Designing a minibinder against a Flavobacteriales JAB domain protein

The target is a JAB domain-containing protein from Flavobacteriales, and the sequence used here may be just one domain of it.

Target sequence: METTINEIQVSYTSKFLSKDPISTSTEAFRYAIKIWNMDTIDLFEEFKVLYLNKNNMVIGYYALGKGGIDFCSVDVRLLLSVALTTNSTGFIIVHNHPSGKLMPSEADKKITKQIQDCCKIMNLGLLDHLIISSSGYFSFMDECMM

The site is a largely helical surface, met by an 80-residue minibinder.

Starting binder sequence: SNDPNLSPEEQKKLQKMLAEMMDTLMIRLKRIVAIKGLSKEEGKKFKKEHMKRLKKVLNASKGEFKKRVQEVIKFLRSIQ

Computed backbone of the complex, before any changes:
């Protein structure tokens, strides 16, 4: 066994998830805050995925990446395979900026396009990409960047 | 409107990444079946849900990616 850092389990929390669908970025942000460690949101970057069913209800989340994130070591293969092994029809990708800056980097834009391109082929929906901080969020969808 | 066609190199990279994603998917499906164990009813439902999407993807796939989609479909059909 070399390392287990690439073995990530889907966190399933359906007992505690709201039954209301996500229809706005504000609603998506509220769910993101519930799954984020607010004690560390200003310390290091994390990348998480909210998985949604056909009714836009959150069915679970996946903590995909942590730390050292100037180029985002997000494994898109794993992200998509999790969607395909659940009853997901789409998902929202979320990451935080410890600095509090709510603007996407070039790496953020690149990964968003890459995932969007894959989703078109796989008949999945990338519904939004949120950048969050302790004070608010940026939505790629709201800002017409996707 | 500003989503231009990918270059041939970009399309090739996308197809390779999707083929690799299918390999990852196969590993995950095998683990779900082997570790969690599925009842007969769970297996039937699991197969039905995944097969529907993959058949649509298969019809729109080519090359190495298509081969990987076919392998996953074959695995799903083998589930009791």
């Amino acid at each position: 066994m070399e390392t287990t850092i690439n073995e990530i389990q889907v966190s399933y929390t359906s007992k505690f998830l709201s039954k209301d669908p996500i229809s706005t970025s504000t609603e998506a942000f509220r769910y993101a805050i519930k799954i984020w460690n607010m004690d560390t949101i200003d310390l290091f970057e994390e990348f998480k995925v909210l998985y949604l069913n056909k009714n836009n209800m959150v069915i679970g989340y996946y903590a995909l990446g942590k730390g050292g994130i100037d180029f985002c070591s997000v494994d898109v293969r794993l992200l998509l395979s999790v969607a395909l092994t659940t009853n997901s029809t789409g998902f929202i990708i979320v990451h935080n900026h410890p600095s509090g800056k709510l603007m996407p980097s070039e790496a953020d834009k690149k990964i968003t396009k890459q995932i969007q391109d894959c989703c078109k082929i796989m008949n999945l929906g990338l519904l939004d990409h949120l950048i969050i901080s302790s004070s608010g969020y940026f939505s790629f969808m709201d800002e017409c960047m996707m | 409107s500003n989503d231009p066609n990918l270059s041939p190199e970009e399309q090739k990279k996308l197809q390779k990444m999707l083929a690799e994603m299918m390999d990852t998917l196969m590993i995950r499906l095998k683990r779900i079946v082997a570790i969690k164990g599925l009842s007969k009813e769970e297996g039937k439902k699991f197969k039905k849900e995944h097969m529907k999407r993959l058949k649509k993807v298969l019809n729109a796939s080519k090359g190495e990616f298509k081969k990987r989609v076919q392998e996953v479909i074959k695995f799903l059909r083998s589930i009791q």

On the target, Leu80, Leu84, Cys118, Ile121 and Met122 offer nonpolar surface, alongside the charged Arg77 and the polar Ser81 and Thr85. The binder lays its first helix across these residues, while its second helix reaches the target's loop residues Ser88, Asn123 and Leu124. All structures and shifts in binding described here are computed, with none measured. Each step alters the parent sequence, meaning the best design so far, and every change is in the binder.

1. What does Val57Leu do to a second-helix position that rests against target Met122? Computed binding goes down, so valine stays. Leucine reaches target Ile121 as well as Met122, but binder Phe65 loses target Met122 and binder Arg53 loses target Leu124. The larger side chain may crowd its neighbours out of place.

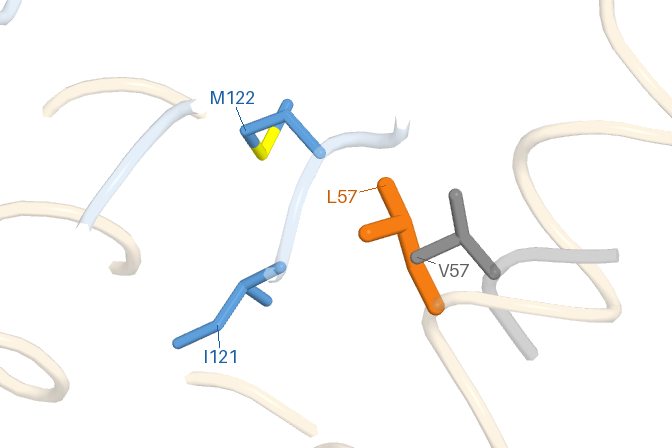
Val57Leu beside target Ile121 and Met122, with the old side chain in gray, the new one in orange and target residues in blue. The close-ups each come from a single predicted structure, whose polar contacts are dashed; the text counts only contacts that most of the models share.

2. Binder Arg53, in the second helix, touches target Leu84 and Leu124 and hydrogen-bonds to the backbone of Ser88, Met122 and Asn123. How does Arg53Asn fare? It is predicted to destabilize the complex and is dropped. Asparagine still bonds to target Met122 and Asn123 but gives up Ser88 and both leucines, probably because it is too short to span the loops.

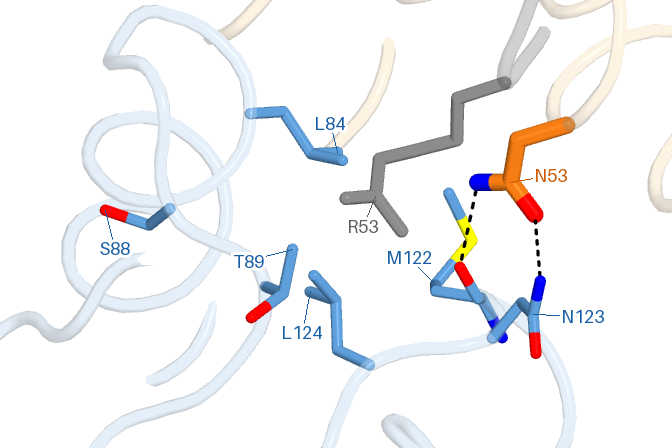
Arg53Asn among target Leu84, Ser88, Met122, Asn123 and Leu124.

3. What follows from Gln15Tyr, where the first-helix glutamine only grazes target Ile121? Predicted affinity is higher, and Tyr15 enters the parent sequence. The tyrosine settles against target Ile121, and its broad ring likely covers that nonpolar side chain better than a flexible amide can.

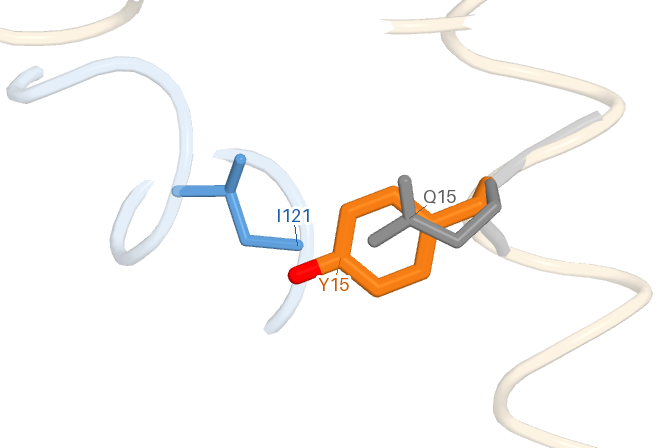
Gln15Tyr next to target Ile121.

4. Binder Leu18 sits against target Cys118, Ile121 and Met122, binder Arg28 against target Thr85, and binder Arg53 reaches target Ser88 and Leu124. What happens with Leu18Ile/Arg28Tyr/Arg53Ser? Computed binding goes down sharply, and the parent sequence stands. The binder cannot be placed reliably, so there are no new contacts to read. Shortening residue 53 may contribute, as in step 2, but the effects cannot be separated.

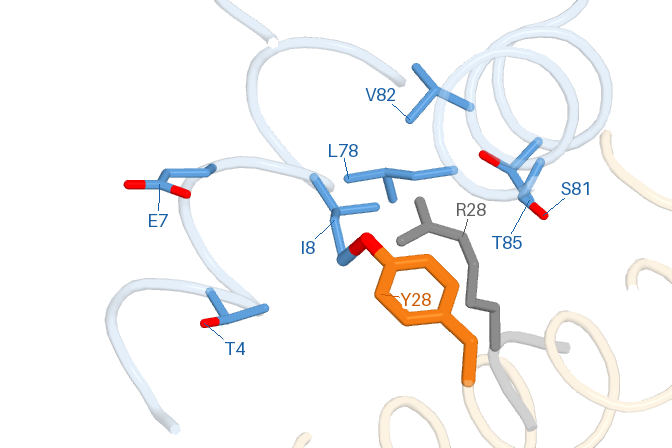
Arg28Tyr with target Leu78, Ser81, Val82 and Thr85.

5. How does the single change Arg28Leu play out where the first helix meets target Thr85? Predicted affinity is about the same, and arginine remains. Leucine lies against target Ser81 instead, apparently an even trade, which suggests that a positive charge is not required here.

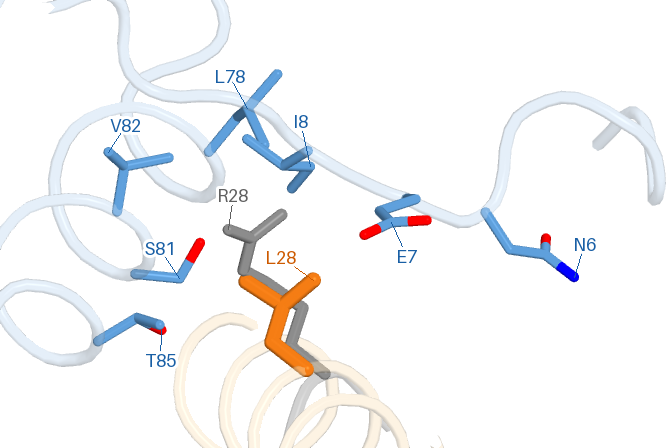
Arg28Leu with target Leu78, Ser81, Val82 and Thr85.

6. Binder Met21, in the first helix, nestles among target Arg77, Leu80, Ser81, Leu84 and Met122. What does Met21Gln bring? It is expected to reduce affinity greatly and is discarded. Glutamine hydrogen-bonds to the backbone of target Arg77 and Ser81 but leaves Leu80, Leu84 and Met122. The new bonds seem a poor return for the lost hydrophobic contact.

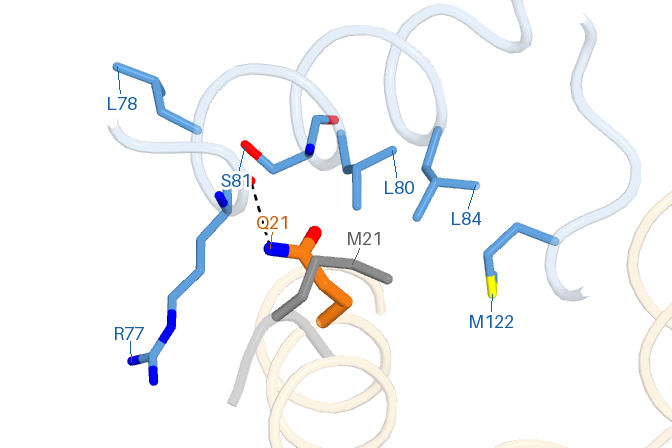
Met21Gln amid target Arg77, Leu80, Ser81, Leu84 and Met122.

7. What comes of Glu20Asp/Arg53Asp, given that the glutamate forms a salt bridge with target Arg77 and the arginine engages target Ser88 and Leu124? The pair is predicted to be harmful and is not kept. Binder Asp20 touches target Arg77 without the salt bridge, and binder Asp53 makes no lasting contact. Shorter reach could explain both losses, and aspartate also cannot donate hydrogen bonds to backbone carbonyls as arginine can.

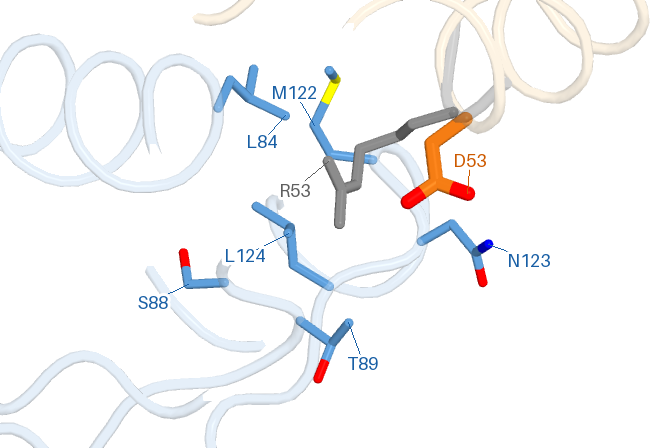
Arg53Asp with target Ser88, Met122, Asn123 and Leu124.

8. What if Arg28His puts a ring where the arginine meets target Thr85? Computed binding hardly moves, and the parent sequence is unchanged. Histidine merely brushes target Leu78, Ser81 and Thr85, and binder Leu29 slips off that threonine. As in step 5, the arginine appears replaceable.

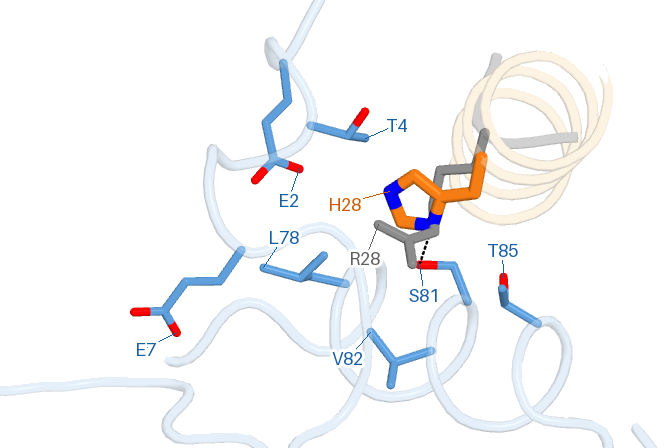
Arg28His near target Leu78, Ser81 and Thr85.

9. Binder Leu18 projects from the first helix onto target Cys118, Ile121 and Met122. What is the effect of Leu18Asn? It is predicted to destabilize the complex severely, so leucine stays. No dependable bound arrangement emerges. Asparagine is roughly leucine's shape, so the likely cause is a polar amide facing a greasy patch.

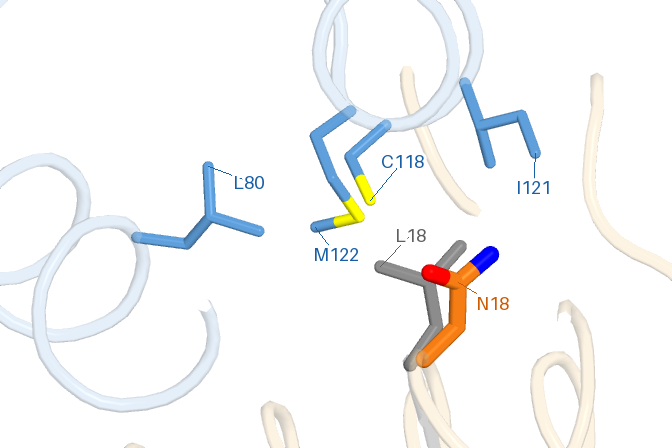
Leu18Asn laid onto the earlier design's pose, with target Leu80, Cys118, Ile121 and Met122.

10. How does the complex respond to Lys56Arg, at a second-helix position that skims target Asn123? Predicted affinity holds about level, and lysine is retained. Arginine makes the same glancing contact, while binder Arg53 gains a bond to the backbone of target Met122. Exchanging one positive side chain for another at the rim probably alters little.

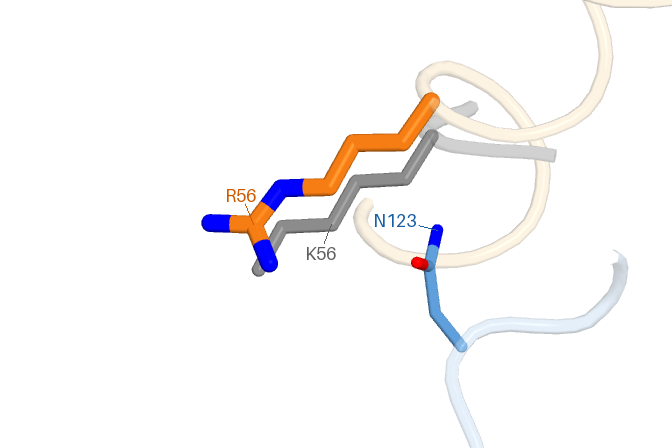
Lys56Arg beside target Asn123.

11. Binder Met21 contacts the hollow around target Leu80, Leu84 and Met122, and binder Ile32 leans on target Thr85. Where does Met21Gly/Ile32Met lead? Predicted affinity is much lower, and neither change is kept. Binder Met32 still meets target Thr85, but glycine scarcely reaches target Arg77 and Ser81. The emptied hollow is the likelier cause, perhaps along with glycine's tendency to loosen helices, though neither change is tested alone.

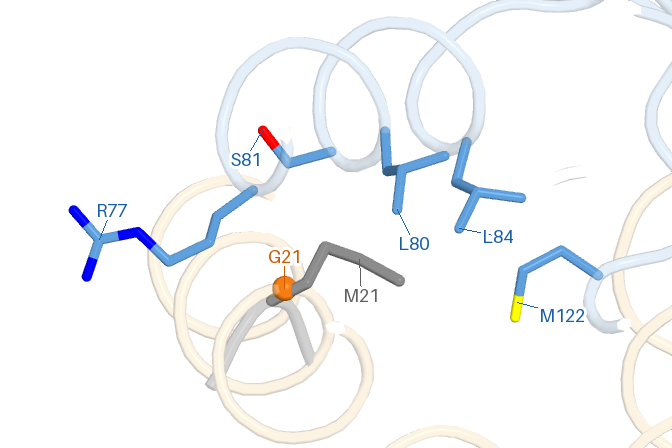
Met21Gly with target Arg77, Leu80, Ser81, Leu84 and Met122.

12. What about Ile27Met, at a first-helix position with no persistent target contact? It is predicted to be harmless but brings no gain, so isoleucine remains. Methionine does not engage the target either, which presumably explains the indifference.

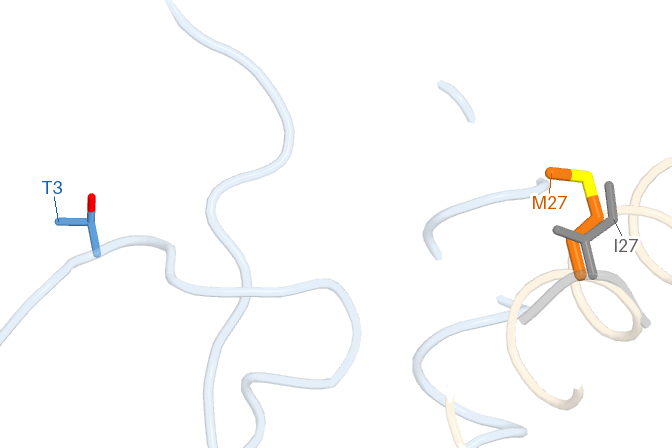
Ile27Met shown with target Thr3.

13. In the binder's opening loop, Asp3 pairs with target Lys113 and Leu6 grazes target Lys113 and Asp117, while binder Glu20 pairs with target Arg77. What does Asp3Leu/Leu6Glu/Glu20Asp do? Computed binding is essentially unchanged, and the set is not adopted. Binder Leu3 lets go, and Glu6 takes over the salt bridge to target Lys113, though close to the like-charged target Asp117. Binder Asp20 only brushes target Arg77. These charge pairs may matter little, or their effects may cancel.

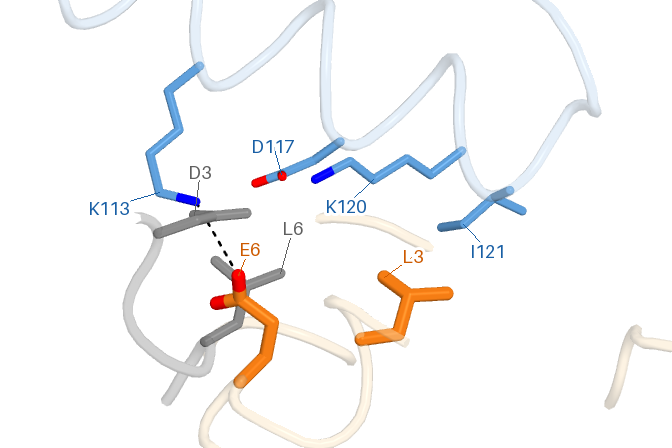
Leu6Glu and Asp3Leu with target Lys113, Asp117, Lys120 and Ile121.

14. How does Asp3Glu/Met21Lys/Arg28Met turn out, when the old residues meet target Lys113, the hollow around Leu80, and Thr85, respectively? It is expected to reduce affinity steeply and is set aside. The complex is too uncertain to show contacts. A plausible cause is lysine's charge in a nonpolar hollow beside the positive target Arg77, although this step does not isolate it.

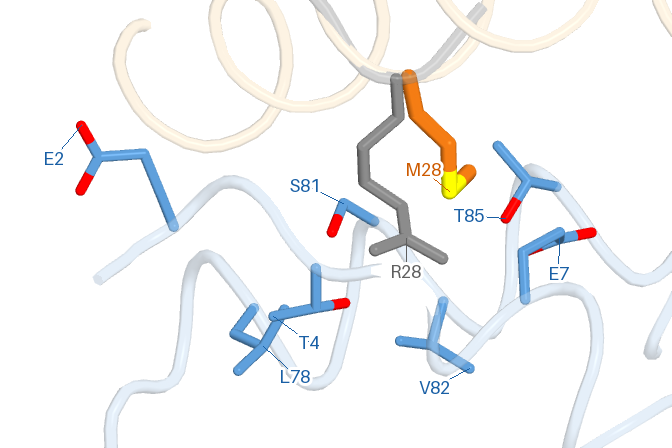
Arg28Met laid onto the earlier design's pose, with target Leu78, Ser81, Val82 and Thr85.

15. Binder Ser1 lightly touches the target's C-terminal end, binder Leu6 skims target Lys113 and Asp117, and binder Met21 occupies the hollow. What results from Ser1Gln/Leu6His/Met21Trp? The combination is predicted to be very harmful, leaving the parent sequence as it is. No trustworthy placement is found. Tryptophan may be too bulky and rigid despite being hydrophobic, but the loop changes could also contribute.

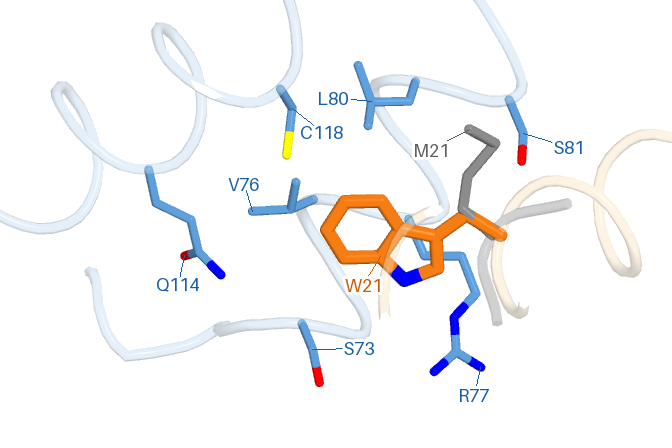
Met21Trp with target Val76, Arg77, Leu80, Ser81 and Cys118.

16. Binder Pro4 has no regular partner, binder Thr24 just reaches target Ser81, and binder Arg28 lies on target Thr85. What happens with Pro4Leu/Thr24Ile/Arg28Leu? Computed binding goes up, and all three join the parent sequence. Binder Ile24 presses against target Arg77 and Ser81, Leu28 covers target Ser81 and Thr85, and Leu4 grazes target Lys113. A longer nonpolar stripe probably fits this target helix better. Arg28Leu alone is neutral in step 5, so the gain seems to need at least one of its companions.

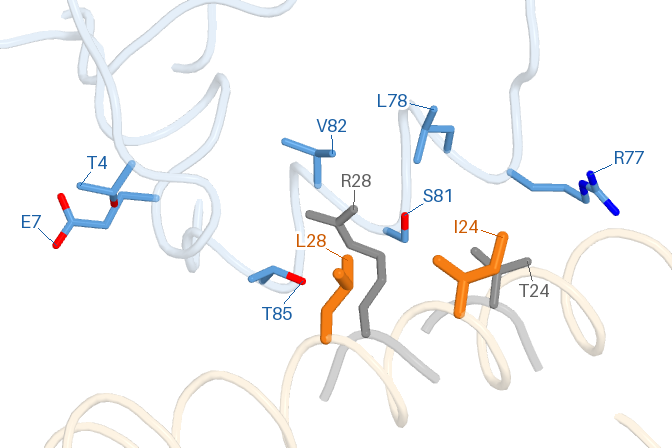
Arg28Leu and Thr24Ile along target Arg77, Leu78, Ser81, Val82 and Thr85.

17. What does Met21Asp/Arg31Asn do, with the methionine still in its hollow and the arginine hydrogen-bonded to target Asn6? Predicted affinity is far lower, and both changes are dropped. Aspartate touches target Arg77 and bonds to Ser81 but abandons Leu80, Leu84 and Met122, while binder Asn31 finds no steady partner. The resemblance to step 6 points to lost hydrophobic contact, though residue 31 may share the blame.

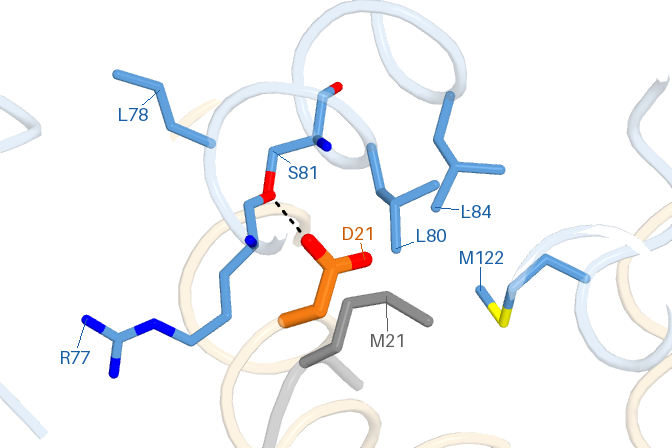
Met21Asp amid target Arg77, Leu80, Ser81, Leu84 and Met122.

18. Binder Tyr15 covers target Ile121, binder Glu20 forms its salt bridge with target Arg77, and binder Ile24 meets target Arg77 and Ser81. How does Tyr15Glu/Glu20Leu/Ile24Thr fare? It is predicted to destabilize the complex greatly and is not carried forward. Binder Glu15 loses target Ile121, Leu20 only skims target Arg77, and Thr24 retains just target Ser81. Losses spread along the first helix probably add up.

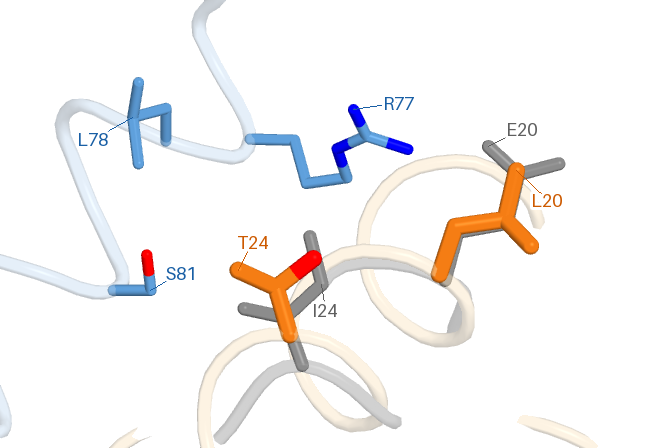
Ile24Thr and Glu20Leu with target Arg77, Leu78 and Ser81.

19. Binder Gly37 sits in a loop without steady target contact, and His50, in the binder's second helix, hydrogen-bonds to the backbone of target Leu84. What follows from Gly37Pro/His50Arg? The pair is expected to enhance affinity and enters the parent sequence. Binder Arg50 bonds to the backbone of target Thr85, binder Arg53 gains a bond to that of target Met122, and proline stays off the interface. Arginine may reach the exposed backbone more easily, and proline may stiffen the loop, but neither can be credited alone.

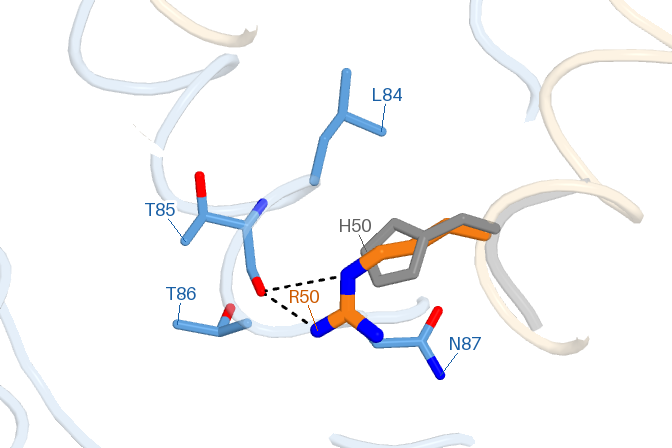
His50Arg beside target Leu84, Thr85, Thr86 and Asn87.

The best design overall comes from step 19 and carries Pro4Leu/Gln15Tyr/Thr24Ile/Arg28Leu/Gly37Pro/His50Arg. Its predicted affinity is far higher than that of the starting binder, and its interface is modelled with confidence.

Final binder sequence: SNDLNLSPEEQKKLYKMLAEMMDILMILLKRIVAIKPLSKEEGKKFKKERMKRLKKVLNASKGEFKKRVQEVIKFLRSIQ

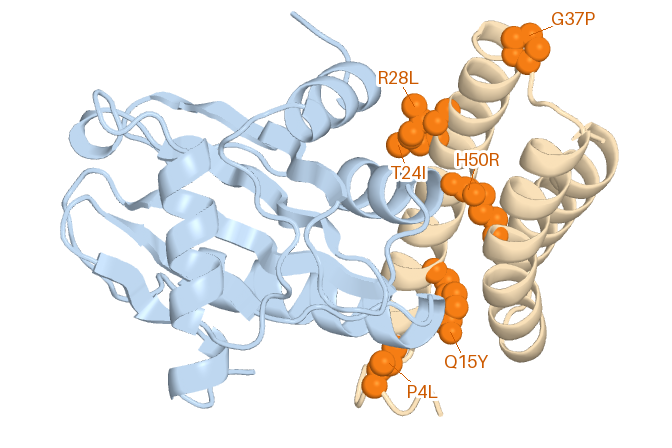
The whole final complex, with the target in pale blue, the binder in pale orange and the side chains that differ from the start as orange spheres.

What does this target want from a binder? The predictions favor a nonpolar helical face built around binder Leu18 and Met21, which together cover target Leu80, Leu84, Cys118, Ile121 and Met122. They favor extending that face with an aromatic residue at binder position 15, over target Ile121. Binder Ile24 and Leu28, introduced together with Leu4, continue the face around target Ser81, although position 28 tolerates several kinds of side chain.

Around that face, the predictions favor long polar side chains. Binder Arg53 reaches the backbone of target Ser88, Met122 and Asn123, and binder Arg50, which arrives with Pro37, reaches that of target Thr85. Binder Glu20 pairs with target Arg77, though its separate worth is untested. The conservative swaps tried at binder positions 27 and 56 make little predicted difference.

The models argue against a polar residue at binder position 18, a short one at 53, and leucine in place of valine at 57. Above all, they favor keeping binder Met21: every variant that makes it polar, charged, tiny or bulky has much lower computed binding, even when new hydrogen bonds appear, although only glutamine is tried on its own.